Side-chain substitutions in an antibody Fv against a heavy-metal-associated domain

The target was a heavy-metal-associated domain family protein from Chlorobiaceae.

Target sequence: MKTEIHVSGMRCSGCEMLVSEALEEMEGVQKASASHQTGVVNVEYDESKADLELIKKVIEEQGFRVTA

Starting Fv, numbered sequentially along each chain: VH: QVQLVQSGAEVKKPGASVKVSCKASGYTFTDYGINWVRQAPGQGLEWMGEILIIEGIIYYDEKFQGRVTMTRDTSISTAYMELSRLRSDDTAVYYCARWDTDIEGSMDYWGQGTTVTVSS VL: DIQMTQSPSFLSASVGDRVTITCRASQSVNDFLAWYQQKPEKAPKRLIYKASNLASGVPSRFSGSGSGTEFTLTISSLQPEDFATYYCQQFMGDSLTFGQGTKLEIK

The two are predicted to dock like this:
């Protein structure tokens, strides 16, 4: 499953790495990338092991706000 | 060689608006953000907001939402901050500062400041 | 919003002293914290980025440490030109906040 999540509050490359590394530590997440210039997080995940609401929660736990 | 040059001092009446410009030189304007920070006389620094230039993503401090507008014109490497419905407690020095995304954040270059005085 | 509280607000010290200024966040900001120096009538100047990294051109007597909620700025041997106000600033999430400032005066 590939999805695009819109995120507010990422302002630099360190913010991108914080998000992508946190997501890639989740069971069922194969790949994550973040761009502070677009405010977009792209995630590839196995729906049988992870779900979109948990992915959004992990992003918000890093201190950023999911907007779509 | 990076330089941010702001527009000159302004004197305004309560209820008016002010628009401060910040002209950037010495770097690729679209690669960085511009922050606006103010400082009332004898007070500390107060963040107002940021514009990320290439995509135009804007962050406003909650206190200024509805009164502040941040824009940019990439053809002349200039950012703008407009504050409307001015009050006497908006009297401050207003700074623009470049957001250094290359080294994971912080305001690395600052404009000289623009004094805005609001008095009846 | 994440509140940033500096201590002390005012500090008097002698040339050559070791000076420590602290900054506390109301919630974790990881290491997304910067320190600035501001002299009277001047724009602020960046000293430290990402909690502990010395900005280019800043004297090595300045150092930063901490993560999460507790951060310090240290001047290992105070010089006359270090008379200024110092601000911490967090950049976690949508809102940036500055500490209230620490005014450092030379005895």
């Amino acid at each position: 499953m590939k999805t695009e999540i819109h995120v507010s509050g990422m302002r630099c490359s360190g913010c991108e790495m914080l998000v992508s590394e946190a997501l890639e530590e989740m069971e069922g997440v194969q790949k994550a990338s973040a761009s502070h210039q677009t405010g977009v997080v792209n995630v590839e995940y196995d729906e049988s092991k992870a779900d979109l609401e948990l992915i959004k929660k992990v992003i918000e736990e890093q201190g950023f706000r999911v907007t779509a | 060689q990076v330089q941010l040059v702001q527009s000159g001092a302004e004197v305004k009446k309560p209820g008016a608006s002010v628009k401060v410009s910040c002209k950037a030189s010495g770097y690729t304007f679209t690669d960085y953000g511009i922050n606006w920070v103010r400082q009332a006389p004898g007070q500390g620094l107060e963040w107002m907001g940021e514009i990320l230039i290439i995509e135009g993503i804007i962050y406003y401090d909650e206190k200024f939402q509805g009164r502040v507008t941040m824009t940019r014109d990439t053809s002349i490497s200039t950012a703008y901050m407009e504050l409307s419905r001015l009050r006497s407690d908006d009297t401050a020095v207003y700074y623009c500062a470049r957001w250094d995304t290359d080294i994971e954040g912080s305001m690395d270059y600052w404009g000289q400041g623009t004094t805005v005085t609001v008095s009846s | 919003d994440i509140q940033m509280t500096q201590s002390p607000s005012f500090l008097s010290a002698s040339v050559g002293d070791r000076v420590t200024i602290t900054c506390r966040a109301s919630q974790s900001v990881n290491d997304f914290l910067a320190w600035y120096q501001q002299k009277p009538e001047k724009a602020p100047k960046r000293l430290i980025y990402k909690a502990s990294n010395l900005a280019s051109g800043v004297p090595s007597r300045f150092s930063g440490s901490g993560s999460g909620t507790e951060f310090t700025l240290t001047i290992s041997s105070l010089q006359p030109e270090d008379f200024a106000t110092y601000y911490c600033q967090q950049f976690m999430g949508d809102s940036l906040t500055f500490g209230q400032g620490t005014k450092l005066e030379i005895k």

All structures and binding outcomes here were computed from models of the complex, not measured.

The first design carried VH E104Q, and was predicted to bind the target worse than the starting Fv, which served as the reference. The glutamate, in CDR-H3, had made no consistent contact, and with glutamine the Fv could not be placed reliably on the target. The substitution removed a charge, but the contacts did not explain the loss.

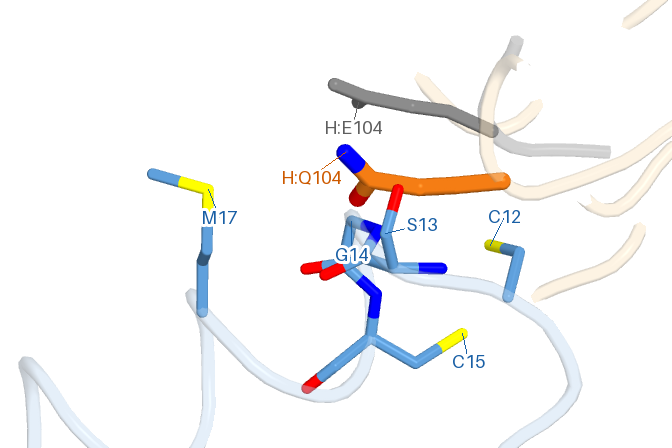
VH E104Q overlaid on the reference pose, with the old side chain gray, the new one orange, and target C12, S13, G14, C15 and M17 blue. Here and below, any dashes link polar atoms that lie close in one sampled model; some don't hold up in repeat predictions, and the text doesn't count them.

Together, VH Y59W and VL N30F rendered the Fv a less potent binder in the prediction. VH Y59, in CDR-H2, had rested against target S8, G9 and R11 and hydrogen-bonded to the G9 backbone, while VL N30, in CDR-L1, had grazed target L18 and Q62. The two larger side chains gave no dependable model, and their effects could not be separated.

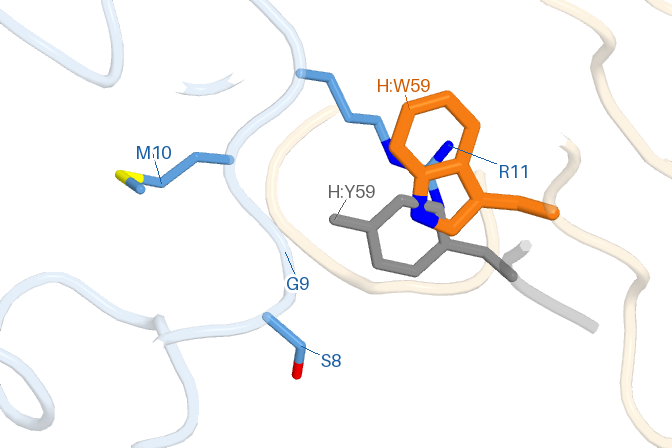
VH Y59W beside target S8, G9, M10 and R11.

For VL D94V, the predicted outcome against the reference was a loss. This CDR-L3 aspartate had hydrogen-bonded to target S8 and the G9 backbone and formed a salt bridge with target R65. A valine side chain can do none of this, which probably explained why the binding geometry became uncertain.

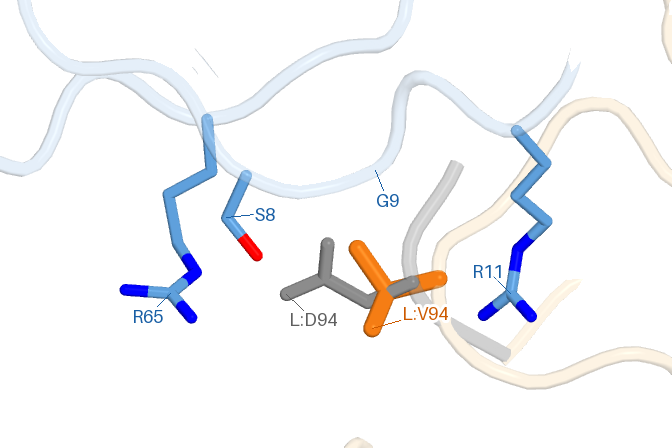
VL D94V overlaid on the reference pose, near target S8, G9, R11 and R65.

With VH E104D and VL G93A, the target was expected to be held more weakly. VH E104 had lacked a regular partner, whereas the backbone of VL G93, in CDR-L3, had hydrogen-bonded to target R11. Glycine permits backbone shapes that alanine disfavors, but the variant gave no trustworthy structure, and either substitution could have been responsible.

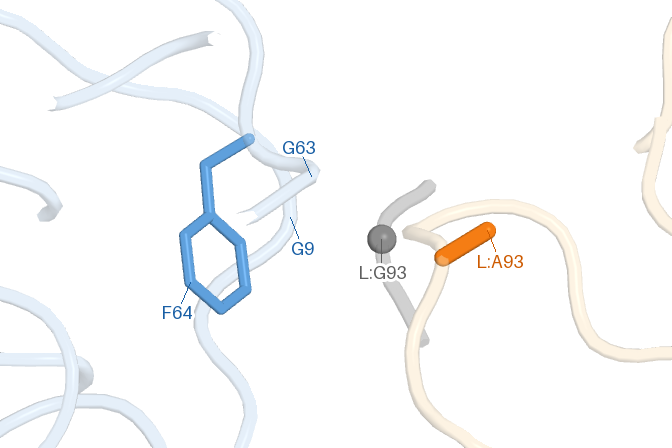
VL G93A overlaid on the reference pose, near target G9, G63 and F64.

Following VH T101S and VH E104S, predicted binding was better than that of the reference. In CDR-H3, T101 had simply leaned on target H36. S101 kept that contact, added a hydrogen bond to H36, packed against target C12 and bonded backbone to backbone with target S13. VH S104 only brushed C12.

Nearby, the backbones of VH I103 and target G14 formed a hydrogen bond, and VL F91 met target C15. Target R11 gained a bond from the VL S95 backbone while losing contacts with VL D94 and L96. Smaller side chains may have let CDR-H3 settle closer to the target's backbone, though neither serine could be credited alone. This design became the reference.

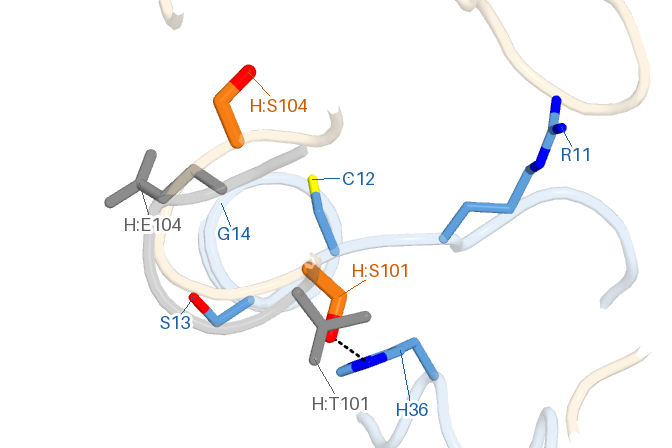
VH T101S and VH E104S with target R11, C12, S13, G14 and H36.

VH I54Y made the Fv a poorer predicted binder. In this comparison, neither isoleucine nor tyrosine at this CDR-H2 position engaged the target consistently. Elsewhere, some backbone bonds appeared, but VH S101 lost its packing with target C12, VH I103 its bond to G14, and VL F91 its contact with C15. The cost of the larger ring therefore seemed indirect.

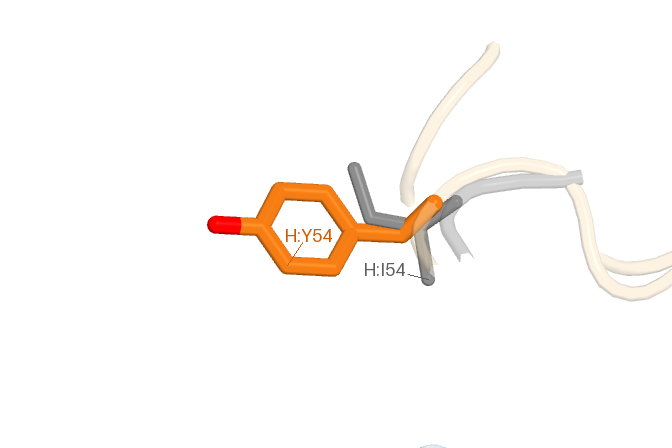
VH I54Y, with no target residue near enough to be drawn.

The computed outcome for VH S101N was a wash. Asparagine retained the backbone bond with target S13 and both the hydrogen bond and the packing with target H36, giving up only the packing against C12. This suggested that either small polar side chain could serve H36. The reference kept serine.

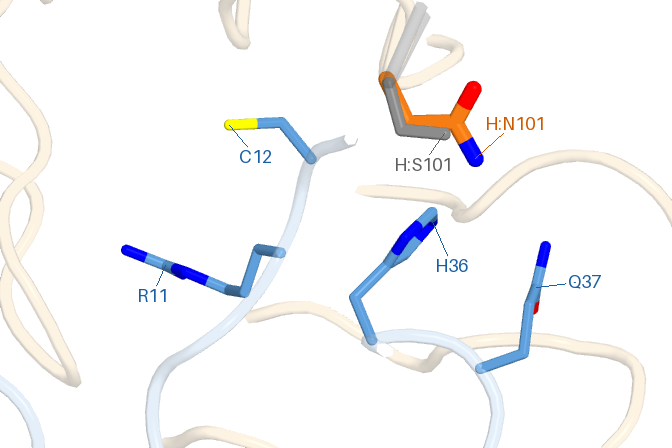
VH S101N beside target R11, C12, H36 and Q37.

With VL G93K in place, the modelled hold on the target weakened. Lysine preserved the backbone bond to target R11, but its long, charged side chain found no partner. VL F91 lost contact with target C15, and a backbone bond to R11 shifted from VL S95 to D94. Adding a side chain here may have disturbed CDR-L3 for nothing in return.

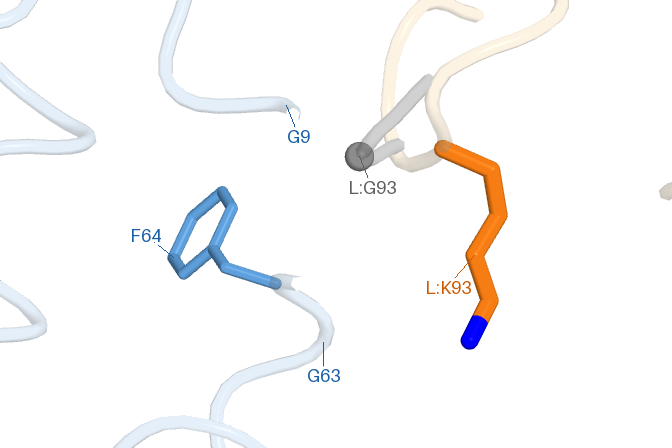
VL G93K near target G9, G63 and F64.

After VL F91Q, the target was predicted to be bound less well than by the reference. The CDR-L3 phenylalanine had lain against target C12 and C15, whereas glutamine made no lasting contact. VL D94 also lost its hydrogen bonds to target S8 and G9. Cysteine side chains are fairly nonpolar, so an aromatic ring probably suited them better than an amide, and it may also have braced the loop.

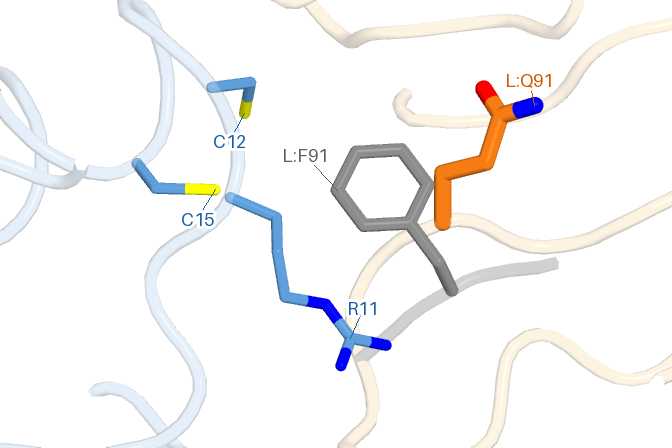
VL F91Q with target R11, C12 and C15.

VL S95V left the Fv neither more nor less potent in predicted binding. The serine, in CDR-L3, had bonded to target R11 through its backbone. Valine only skimmed R11, but the VL D94 backbone took up a bond to it. Likewise, VH D102 gained a bond to target S13 as VH I103 lost those to S13 and G14. The exchanges apparently about cancelled, and serine stayed.

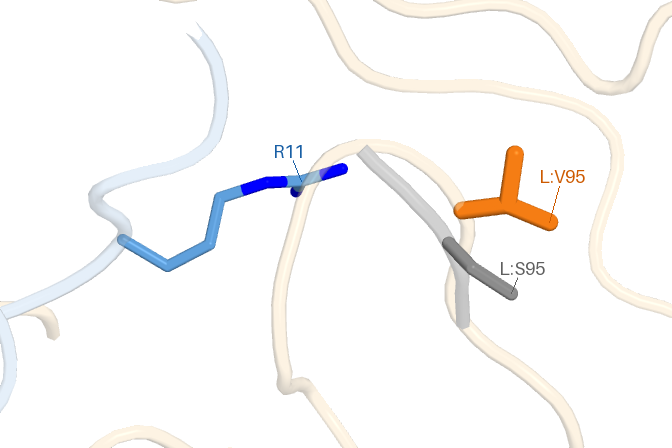
VL S95V beside target R11.

For VH Y59V, the predicted result was a large loss. Tyrosine had packed against target G9 and R11 and hydrogen-bonded to the G9 backbone, and with valine no reliable arrangement of the complex emerged. Valine lacks tyrosine's reach, ring and hydroxyl. The earlier tryptophan design was also consistent with a preference for tyrosine, although it carried a second substitution.

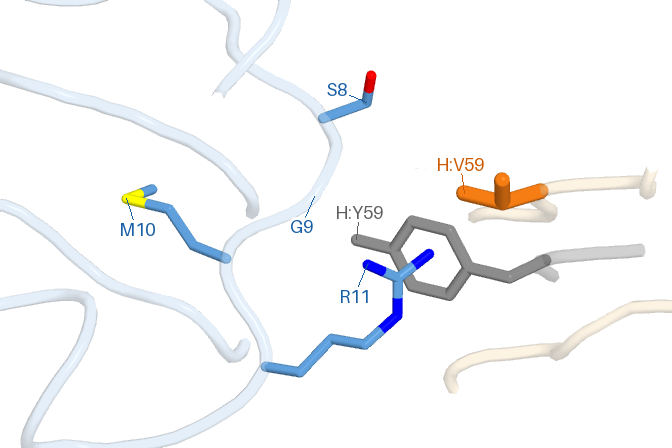
VH Y59V with target S8, G9, M10 and R11.

With VL M92L, the target was expected to be held more tightly. Methionine at this CDR-L3 position had made only glancing contact with target Q62 and G63, and leucine did the same while also brushing R11. Such faint contacts did not explain the gain, though the less flexible leucine may have steadied the loop. The substitution joined the reference.

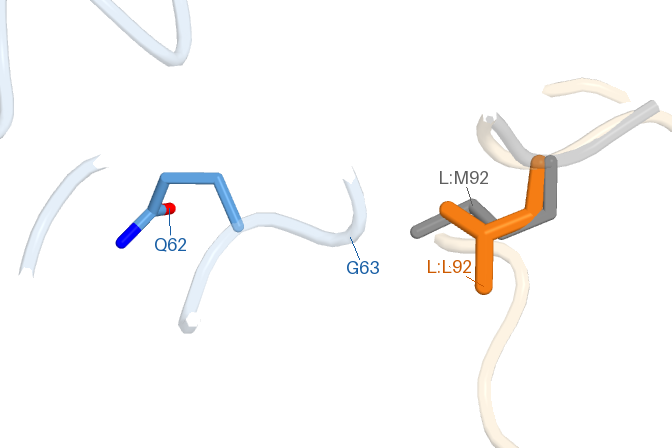
VL M92L near target Q62 and G63.

Following VL N30R, modelled binding improved on the reference. Asparagine had scarcely reached target L18. Arginine packed against it and hydrogen-bonded to both the side chain and the backbone of target Q62. Its long aliphatic stem and polar tip plausibly suited a site where a leucine lay near hydrogen-bond acceptors, whereas the phenylalanine tried earlier could have offered only packing. VL R30 was carried forward.

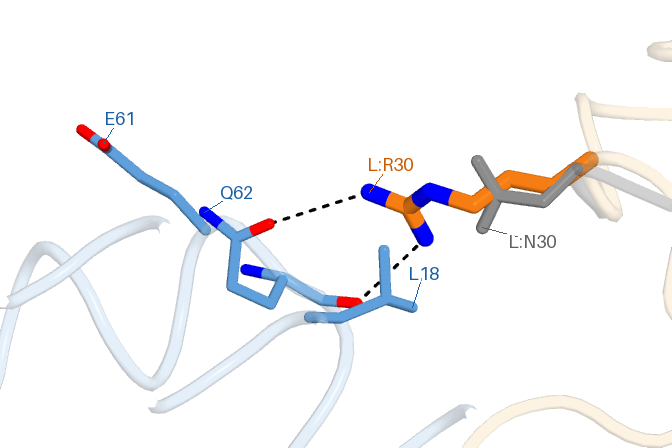
VL N30R with target L18, E61 and Q62.

VL D94V, made on this reference, rendered the Fv far less potent in predicted binding. The aspartate had still linked target S8, the G9 backbone and R65, and without it the model again found no convincing placement. The gains at VL positions 30 and 92 evidently could not make up for the missing carboxylate.

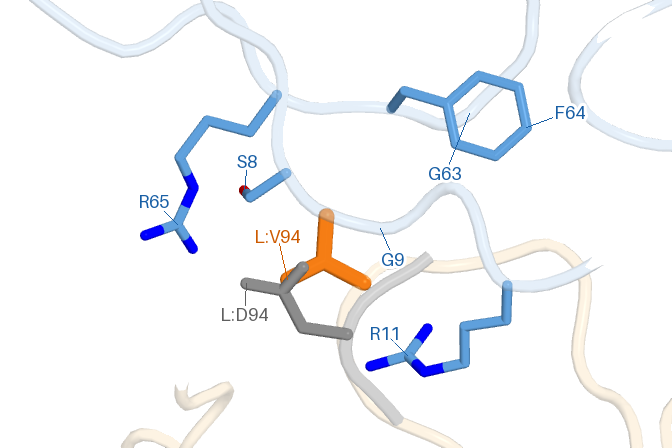
VL D94V among target S8, G9, R11, G63, F64 and R65.

The computed outcome for VH I57R with VL L96F was a gain. In CDR-H2, arginine kept isoleucine's packing against target T38 and added a hydrogen bond to its backbone. In CDR-L3, phenylalanine lay against target R11, which leucine had only grazed in the reference. Aromatic rings often pair well with arginine's flat, charged end.

VH L52 and E55 also gained contacts with target H36 and Q37, respectively, while VH W99 and VL F91 stopped packing against R11. Either substitution could have helped, and neither was tested alone. Both entered the reference.

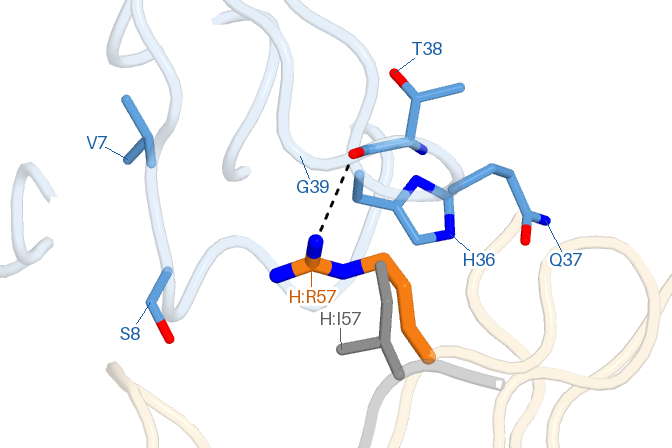
VH I57R near target S8, H36, Q37, T38 and G39.

With VL D94V introduced into that design, the target was predicted to be held far more weakly. This time the new contacts could be read. Valine kept the backbone bond to target R11, but the hydrogen bonds to S8 and G9 and the salt bridge to R65 were gone. VL F32 also lost contact with target L18, and VL L92 with F64. Survival of the backbone bond pointed to the aspartate side chain as the important part, and the reference was retained.

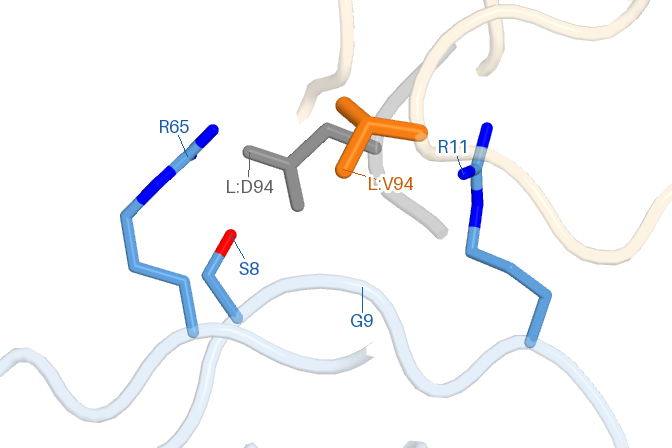
VL D94V beside target S8, G9, R11 and R65.

The best design overall combined VH I57R, T101S and E104S with VL N30R, M92L and L96F. Its interface was modelled with confidence, and it was predicted to bind far better than the starting Fv.

Final sequence: VH: QVQLVQSGAEVKKPGASVKVSCKASGYTFTDYGINWVRQAPGQGLEWMGEILIIEGRIYYDEKFQGRVTMTRDTSISTAYMELSRLRSDDTAVYYCARWDSDISGSMDYWGQGTTVTVSS VL: DIQMTQSPSFLSASVGDRVTITCRASQSVRDFLAWYQQKPEKAPKRLIYKASNLASGVPSRFSGSGSGTEFTLTISSLQPEDFATYYCQQFLGDSFTFGQGTKLEIK

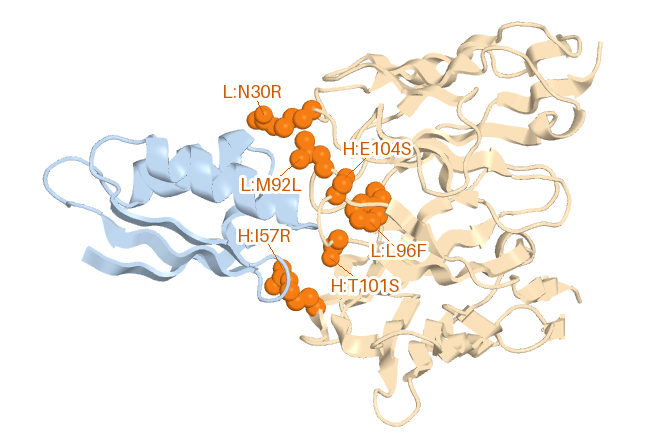
The whole final complex, with the target pale blue, the Fv pale orange and the side chains that differ from the start as orange spheres.

The predictions favored a binder that surrounded target R11, with a salt bridge from VH E50, aromatic packing from VH Y59 and VL F96, a bond from VH W99 to its backbone, and bonds from the CDR-L3 backbone. The clearest preferences were for aspartate at VL 94, facing target S8, G9 and R65, and tyrosine at VH 59. Along target C12 to G14 and H36, they favored a small polar residue at VH 101, serine or asparagine, in a loop that also had serine at VH 104. Target C15 and L18 were covered by the ring of VL F32, and target F64 by leucine at VL 92. Arginine combined packing with hydrogen bonding at VL 30 and, as part of a paired change, at VH 57.

The predictions most strongly disfavored valine at VL 94 or VH 59. They also argued against replacing VL F91 with glutamine, giving VL G93 a side chain, or placing tyrosine at VH 54 or glutamine at VH 104, even though those last two positions had little direct contact when tested.